# Reading mutations in a minibinder against an Entamoeba C2 domain protein

The target is a C2 domain-containing protein from Entamoeba, and the sequence here may represent just one domain of it.

Target sequence: MVIYSVLLNIVSATDLYADITGILEAYVSFKTNRTEKQTTRQYEKSLNPFWCEEFPAVIEDGEEIIFHIKNGKSLKKSVGIASYVFSPMKIGDIRREKIPIKDVGTLTIKITCQNIEQPPYN

The binder is a 68-residue minibinder that meets the target through two helices.

Starting binder sequence: NELEEELEELEEYLRDAEEYERELKRKKREFEKRGDEETADDVEEVLEQVRKEKRRARRKIEEIRRKQ

Modelled complex:
Amino acid sequence: MVIYSVLLNIVSATDLYADITGILEAYVSFKTNRTEKQTTRQYEKSLNPFWCEEFPAVIEDGEEIIFHIKNGKSLKKSVGIASYVFSPMKIGDIRREKIPIKDVGTLTIKITCQNIEQPPYN
Amino acid sequence: NELEEELEELEEYLRDAEEYERELKRKKREFEKRGDEETADDVEEVLEQVRKEKRRARRKIEEIRRKQ
């Protein structure tokens, strides 16, 4: 099984508006099969947060990565979920993706492939 | 009343959006000065959405004021 070491940049989200008066401290969390949960800083008072935060991640070929968009001002409330199925990259490739967020909005990410390997047997 | 409350909420939203727009413009200029045009473009995409939302809010404010 091929695995990819990447820098995953959680760039921004747009159009996160909900019907409630829009006090958001939006943040994103994700994990992969080989990467512990990562969380952005909370972004204050915007329906269009611009985080631009990079995270090292290790992703398996074909792995589905779930991004949870949450509101830090609301007790345990999810704003939405975005799903991305990883496809192969070459070392040095940079990929930008706009991923629909379930319910409302768009998540923009950037993935930079740093290394490709096959893990040892065992 | 409900219209006065809605007007107050929209005006506060607009003030917050204007401040955020100023912050994003500063960030865009900083990325441009560092030669990071890709990130500057990312900021511009967000700015376009903020501007659209500001226009929507202004239209709603004008509409409410005409009803009063």

The site combines a loop, running from the target's E44 to F50, with strands carrying V11, T14, C52, R96, K98 and K110. Initially, the binder's first helix lies against the loop, while its second touches both loop and strands.

All structures and binding effects here are computed predictions, not experimental findings. Each mutant is made from the running best, initially the starting binder, and compared with it. Mutated positions always belong to the binder.

## Y to W at position 20, V to F at position 50

These two mutations together: a far worse binder, by prediction. The binder's Y20 originally rests on the target's Y43 and S46 and hydrogen-bonds to the backbone of its N48 and F50, while binder V50 only grazes that N48. Both replacements are larger, so crowding is plausible, but the mutant has no reliable modelled placement to inspect.

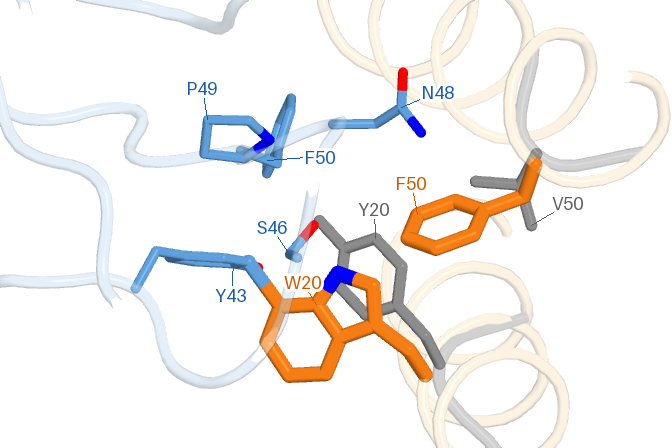
Y to W at position 20 and V to F at position 50 near target Y43, S46, N48 and F50, with old side chains gray, new ones orange and target residues blue. The close-ups each come from a single predicted structure, whose polar contacts are dashed; a bond that most other predictions lack is treated as absent in the text.

## F to L at position 31, E to R at position 53

If this pair is introduced, the predicted verdict for binding is impairment. The binder's F31 sits against the target's F50, which the smaller leucine hardly reaches. Arginine at 53 removes a like-charge pairing with the target's D15, but trades a hydrogen bond to target N48 for one to the backbone of target A18. Lost aromatic packing may outweigh any electrostatic relief.

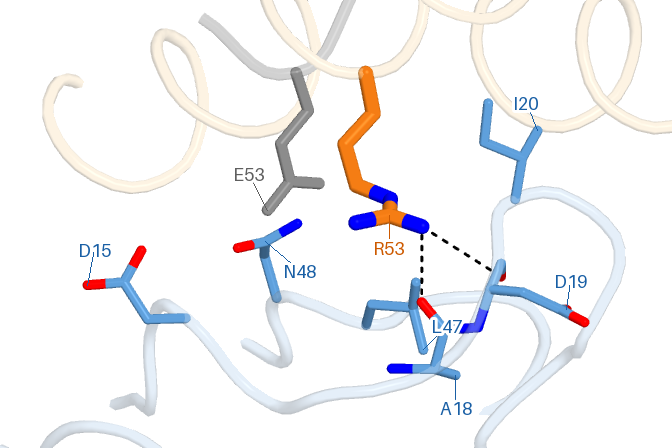
E to R at position 53, with target D15, A18, L47 and N48.

## E to L at position 38, E to Y at position 45

The computed verdict on this pair is essentially unchanged binding. The binder's E45 gives up salt bridges to the target's R96 and K98, and tyrosine lies against target T14 and K98 instead. At 38, a faint contact with target K110 gives way to a backbone hydrogen bond to target R96. The exchanges seem to balance, and neither mutation is kept.

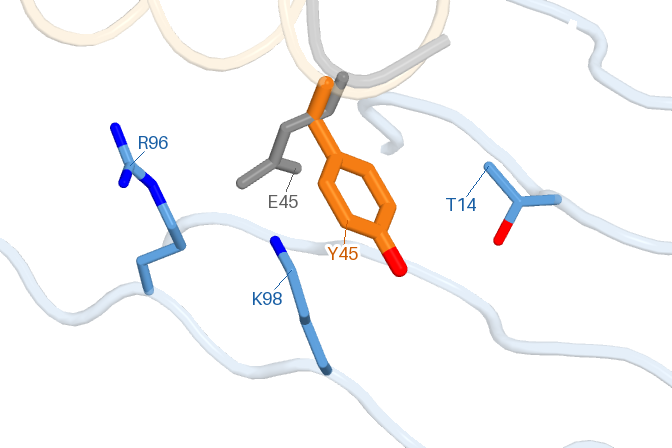
E to Y at position 45, with target T14, R96 and K98.

## D to A at position 16, E to R at position 45

What this pair does to predicted binding is weaken it greatly. Alanine at 16 loses only a marginal contact with the target's K45. Arginine at 45 replaces attraction to the target's R96 and K98 with a positive charge beside K98. Repulsion is the likelier cause, although neither mutation is tested alone.

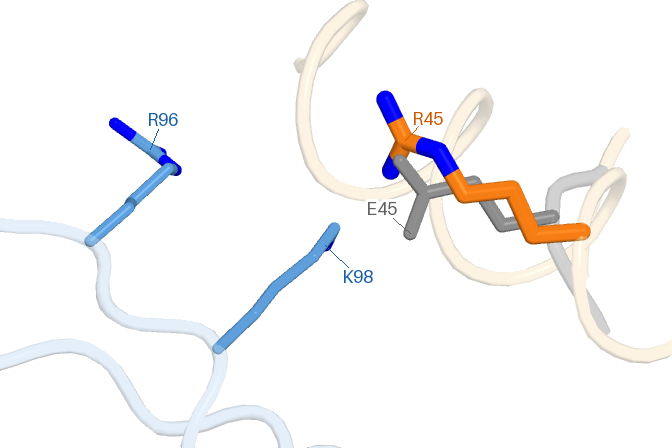
E to R at position 45, with target R96 and K98.

## Y to H at position 20, V to T at position 43

Introduced into the running best, these mutations produce a predicted loss in binding. Histidine hydrogen-bonds to the target's Y43 and S46, but loses tyrosine's bonds to the loop backbone. Threonine still touches the target's F50, though it offers that ring a more polar surface than valine does. Either could be costly.

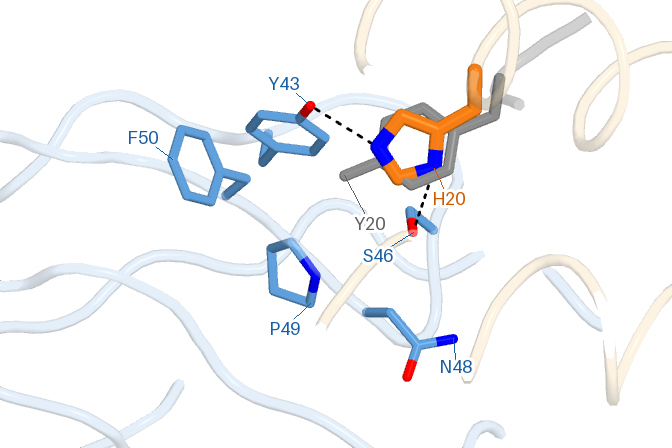
Y to H at position 20, with target Y43, S46, N48 and F50.

## E to R at position 23, E to G at position 38

Following these mutations, the binder is predicted to bind more strongly. The binder's E23 has no lasting target contact, whereas arginine forms a salt bridge with the target's E44. Position 38 stays peripheral, brushing target R96 instead of K110, and binder T39 now meets target F50. The new charge pair is the most natural explanation, though glycine may contribute. Both mutations enter the running best.

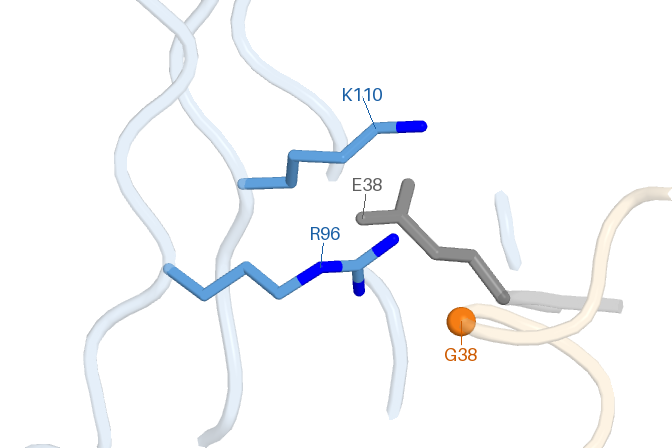
E to G at position 38, with target R96 and K110.

## V to G at position 43, E to S at position 45

This double mutation: a much worse binder in the prediction. Glycine removes the side chain that lies against the target's F50, and binder F31 loses that ring too. Serine gives up the salt bridge to target K98 with nothing in exchange. Stripping these contacts probably explains the loss, and glycine may also loosen the helix.

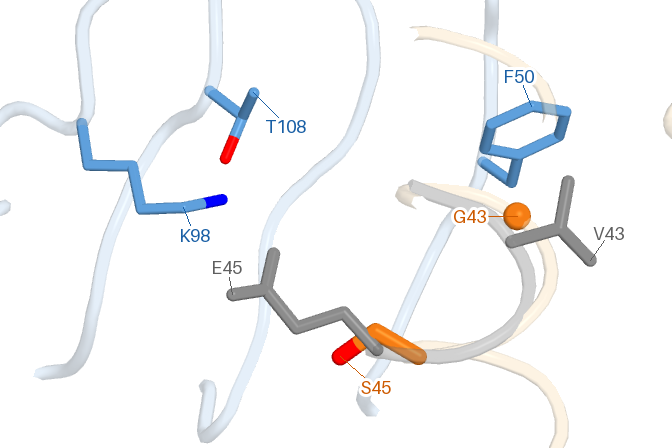
V to G at position 43 and E to S at position 45, with target F50, K98 and T108.

## T to K at position 39, E to F at position 45

If these mutations are introduced, the expected verdict for binding is no real change. Position 39 leaves the target's F50 for its C52 and a salt bridge with its E54. Phenylalanine at 45 exchanges the bridge to target K98 for packing on that residue and target T14. An aromatic ring again appears to be an adequate substitute here, but the running best stays as it is.

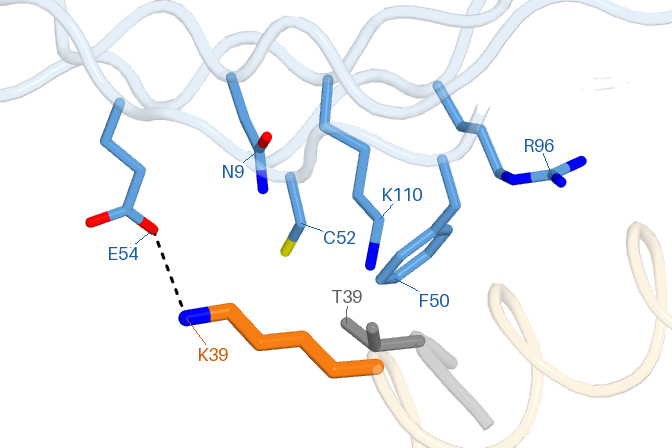
T to K at position 39, with target F50, C52 and E54.

## E to K at position 9, R to K at position 56

The predicted verdict on this pair is improved binding. Neither position holds a steady target contact before or after, so direct contacts do not explain the gain. Elsewhere, binder D42 and E45 gain salt bridges to target K110 and R96, respectively, while binder T39 eases off target F50. The effect may be indirect. Both lysines are carried forward.

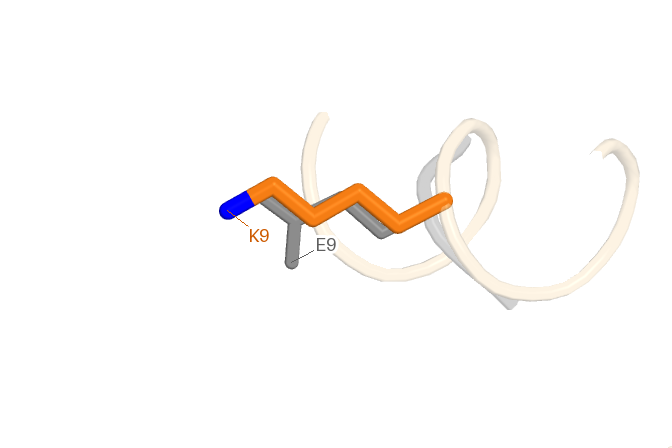
E to K at position 9, with no target residue close enough to draw.

## F to E at position 31, V to I at position 46

What these mutations do to modelled binding is weaken it sharply. Glutamate at 31 abandons the target's F50. Isoleucine at 46 keeps valine's contact with target N48 and adds target S12, while salt bridges to target R96 and K110 shift toward binder D36. As with leucine earlier, losing the ring at 31 is a reasonable suspect, though extra bulk at 46 may also matter.

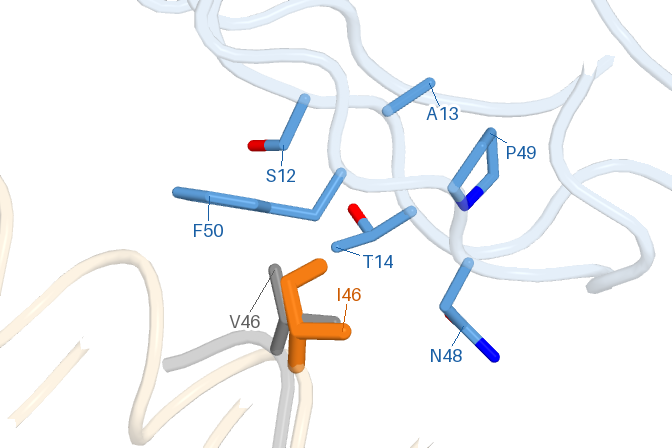
V to I at position 46, with target S12, N48 and F50.

## D to W at position 16, V to Y at position 43

Introduced into the running best, this pair produces a large predicted loss in binding. By now the binder's D16 forms a salt bridge with the target's K45, and binder V43 still lies against target F50. Large aromatics would remove that charge pair and could crowd the loop, but the mutant cannot be placed with confidence, so this remains conjecture.

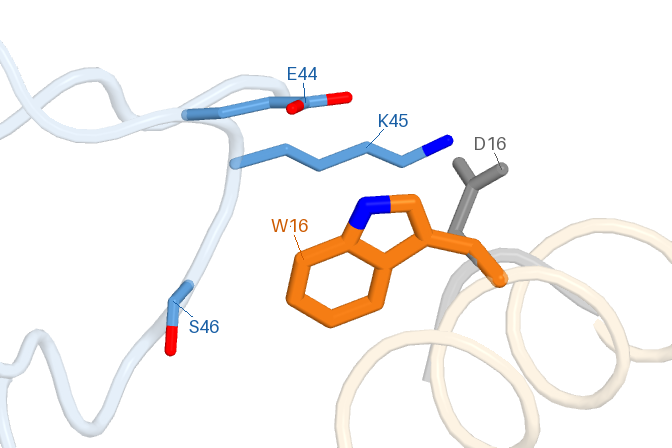
D to W at position 16, with target E44, K45 and S46.

## T to L at position 39, E to Y at position 45

Following this pair, the binder is expected to bind about as strongly as before. Leucine settles against the target's C52, which threonine only skims. Tyrosine at 45 contacts target T14 but forfeits the bridges to target R96 and K98. Added packing perhaps offsets the lost charge pairs, and neither mutation is retained.

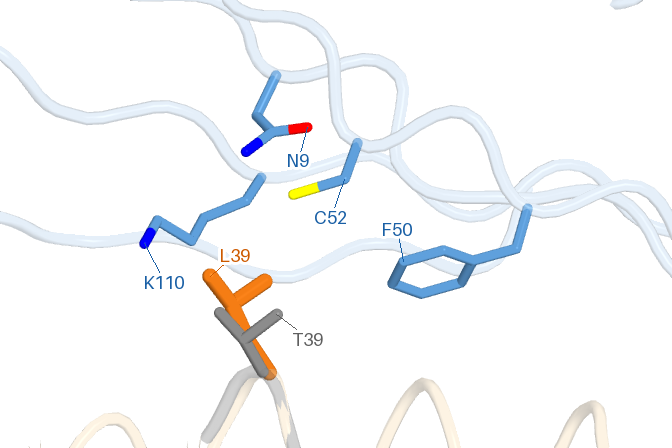
T to L at position 39, with target N9, F50, C52 and K110.

## V to T at position 43, E to I at position 53

These mutations together: a far worse predicted binder. Isoleucine replaces the acid near the target's D15 and packs against target I20 and L47, which looks attractive. However, threonine again brings a hydroxyl toward target F50, and binder D42 and E45 lose their bridges to target K110 and R96. Threonine at 43 appears in two weaker mutants, which casts suspicion on it without isolating it.

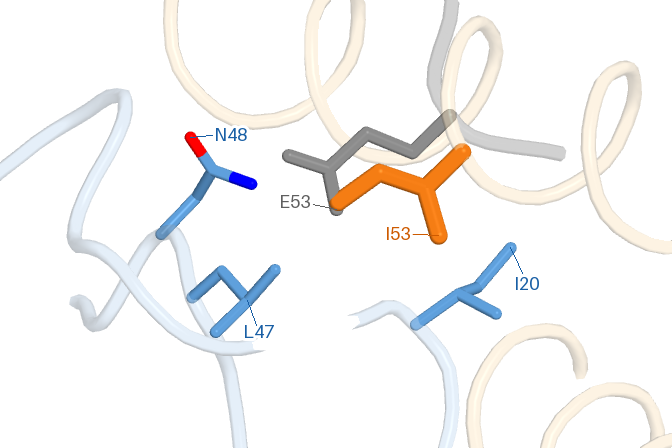
E to I at position 53, with target I20, L47 and N48.

## Y to F at position 20, L to I at position 24

If this pair is introduced, the computed verdict for binding is severe impairment. Phenylalanine still lies against the target's S46, but lacks tyrosine's hydroxyl, and the hydrogen bonds to the backbone of target N48 and F50 disappear. Position 24 touches target F50 before and after. Together with the histidine mutant, this suggests that the backbone bonds matter, although isoleucine's different branching may add to the loss.

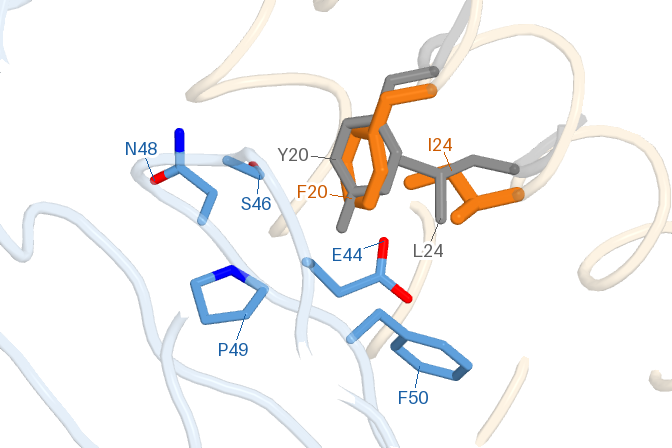
Y to F at position 20 and L to I at position 24, with target S46, N48 and F50.

## D to M at position 42, Q to L at position 49

The predicted verdict on these mutations is greatly reduced binding. Methionine keeps the contact with the target's V11 and lies along its R96 and T108, but cannot reproduce aspartate's salt bridges to target R96 and K110. Leucine at 49 touches target T14 and N48, as glutamine does. The missing negative charge is the more evident liability.

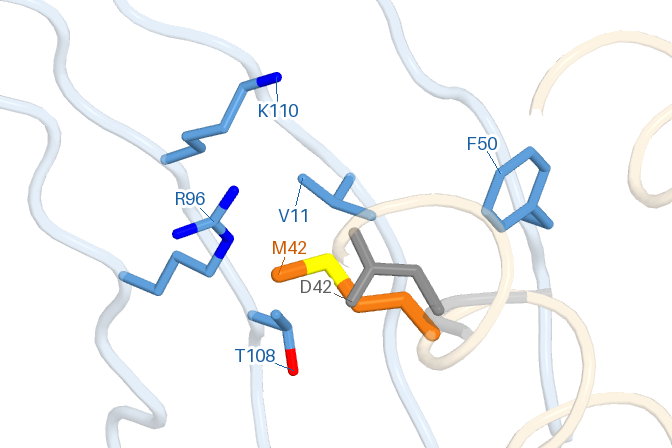
D to M at position 42, with target V11, R96, T108 and K110.

## D to E at position 42, V to I at position 43

What this pair does to expected binding is weaken it. Glutamate retains the bridge to the target's R96 but not to its K110. Isoleucine stays on target F50, while binder F31 loses contact with that ring. Each side chain grows by just one carbon, which suggests a fit sensitive to size as well as chemistry.

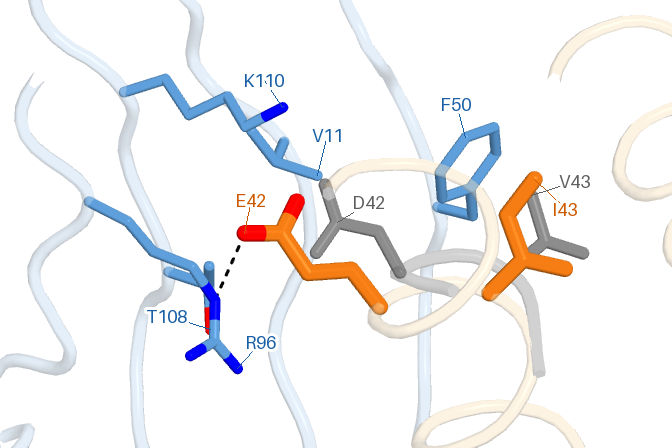
D to E at position 42 and V to I at position 43, with target V11, F50, R96 and K110.

## T to Y at position 39, Q to A at position 49

Introduced into the running best, these mutations produce a predicted gain in binding. Where threonine makes only glancing contacts, tyrosine packs against the target's N9, C52 and K110 and hydrogen-bonds to that N9 and K110. Alanine preserves the contacts of position 49 with target T14 and N48. Binder D42 and E45 lose their bridges to target K110 and R96, but tyrosine's ring and hydroxyl plausibly more than compensate. Alanine's share is unknown, and both mutations are kept.

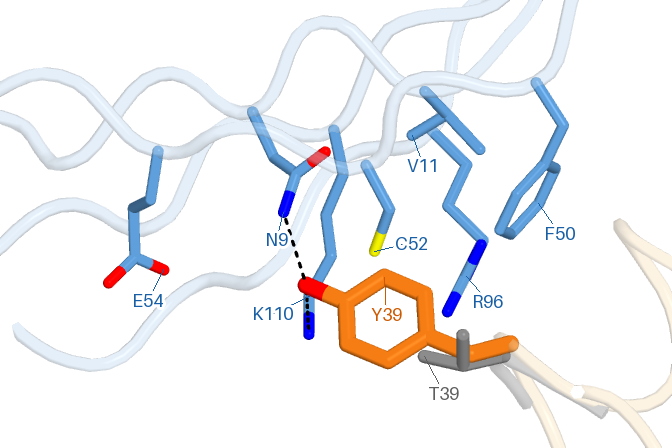
T to Y at position 39, with target N9, C52 and K110.

## What this target wants from a binder

The last mutant is the best overall, with a confidently modelled interface and far better predicted binding than the start. It carries K9, R23, G38, Y39, A49 and K56.

Final binder sequence: NELEEELEKLEEYLRDAEEYERRLKRKKREFEKRGDEGYADDVEEVLEAVRKEKRKARRKIEEIRRKQ

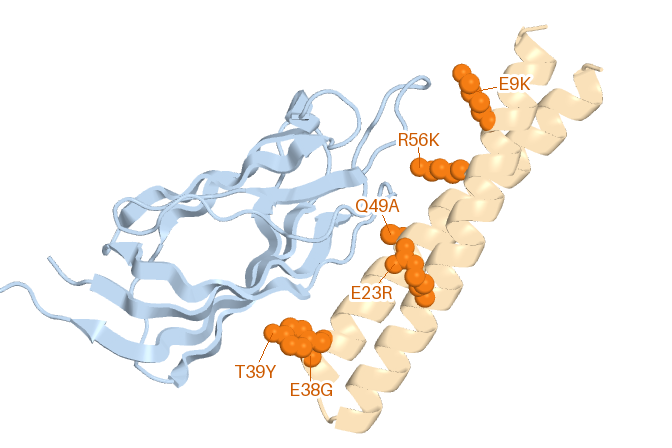
The whole final complex, with the target pale blue, the binder pale orange and side chains that differ from the start as orange spheres.

Because mutations come in pairs, individual preferences are inferences. Along the target's loop, the predictions favor tyrosine at binder position 20 to hydrogen-bond with the backbone, and a nonpolar cradle of binder L24, F31 and V43 around target F50. They also favor complementary charges, with binder D16 facing target K45 and binder R23 facing target E44.

On the strands, the predictions favor tyrosine at binder position 39 and a short acid at 42 beside target R96. Binder position 45 accepts glutamate or an aromatic ring, and alanine suffices at 49.

The predictions argue against a positive charge or a small serine at 45, against replacing Y20, F31 or D42 in the binder, and against making its V43 larger, smaller or more polar.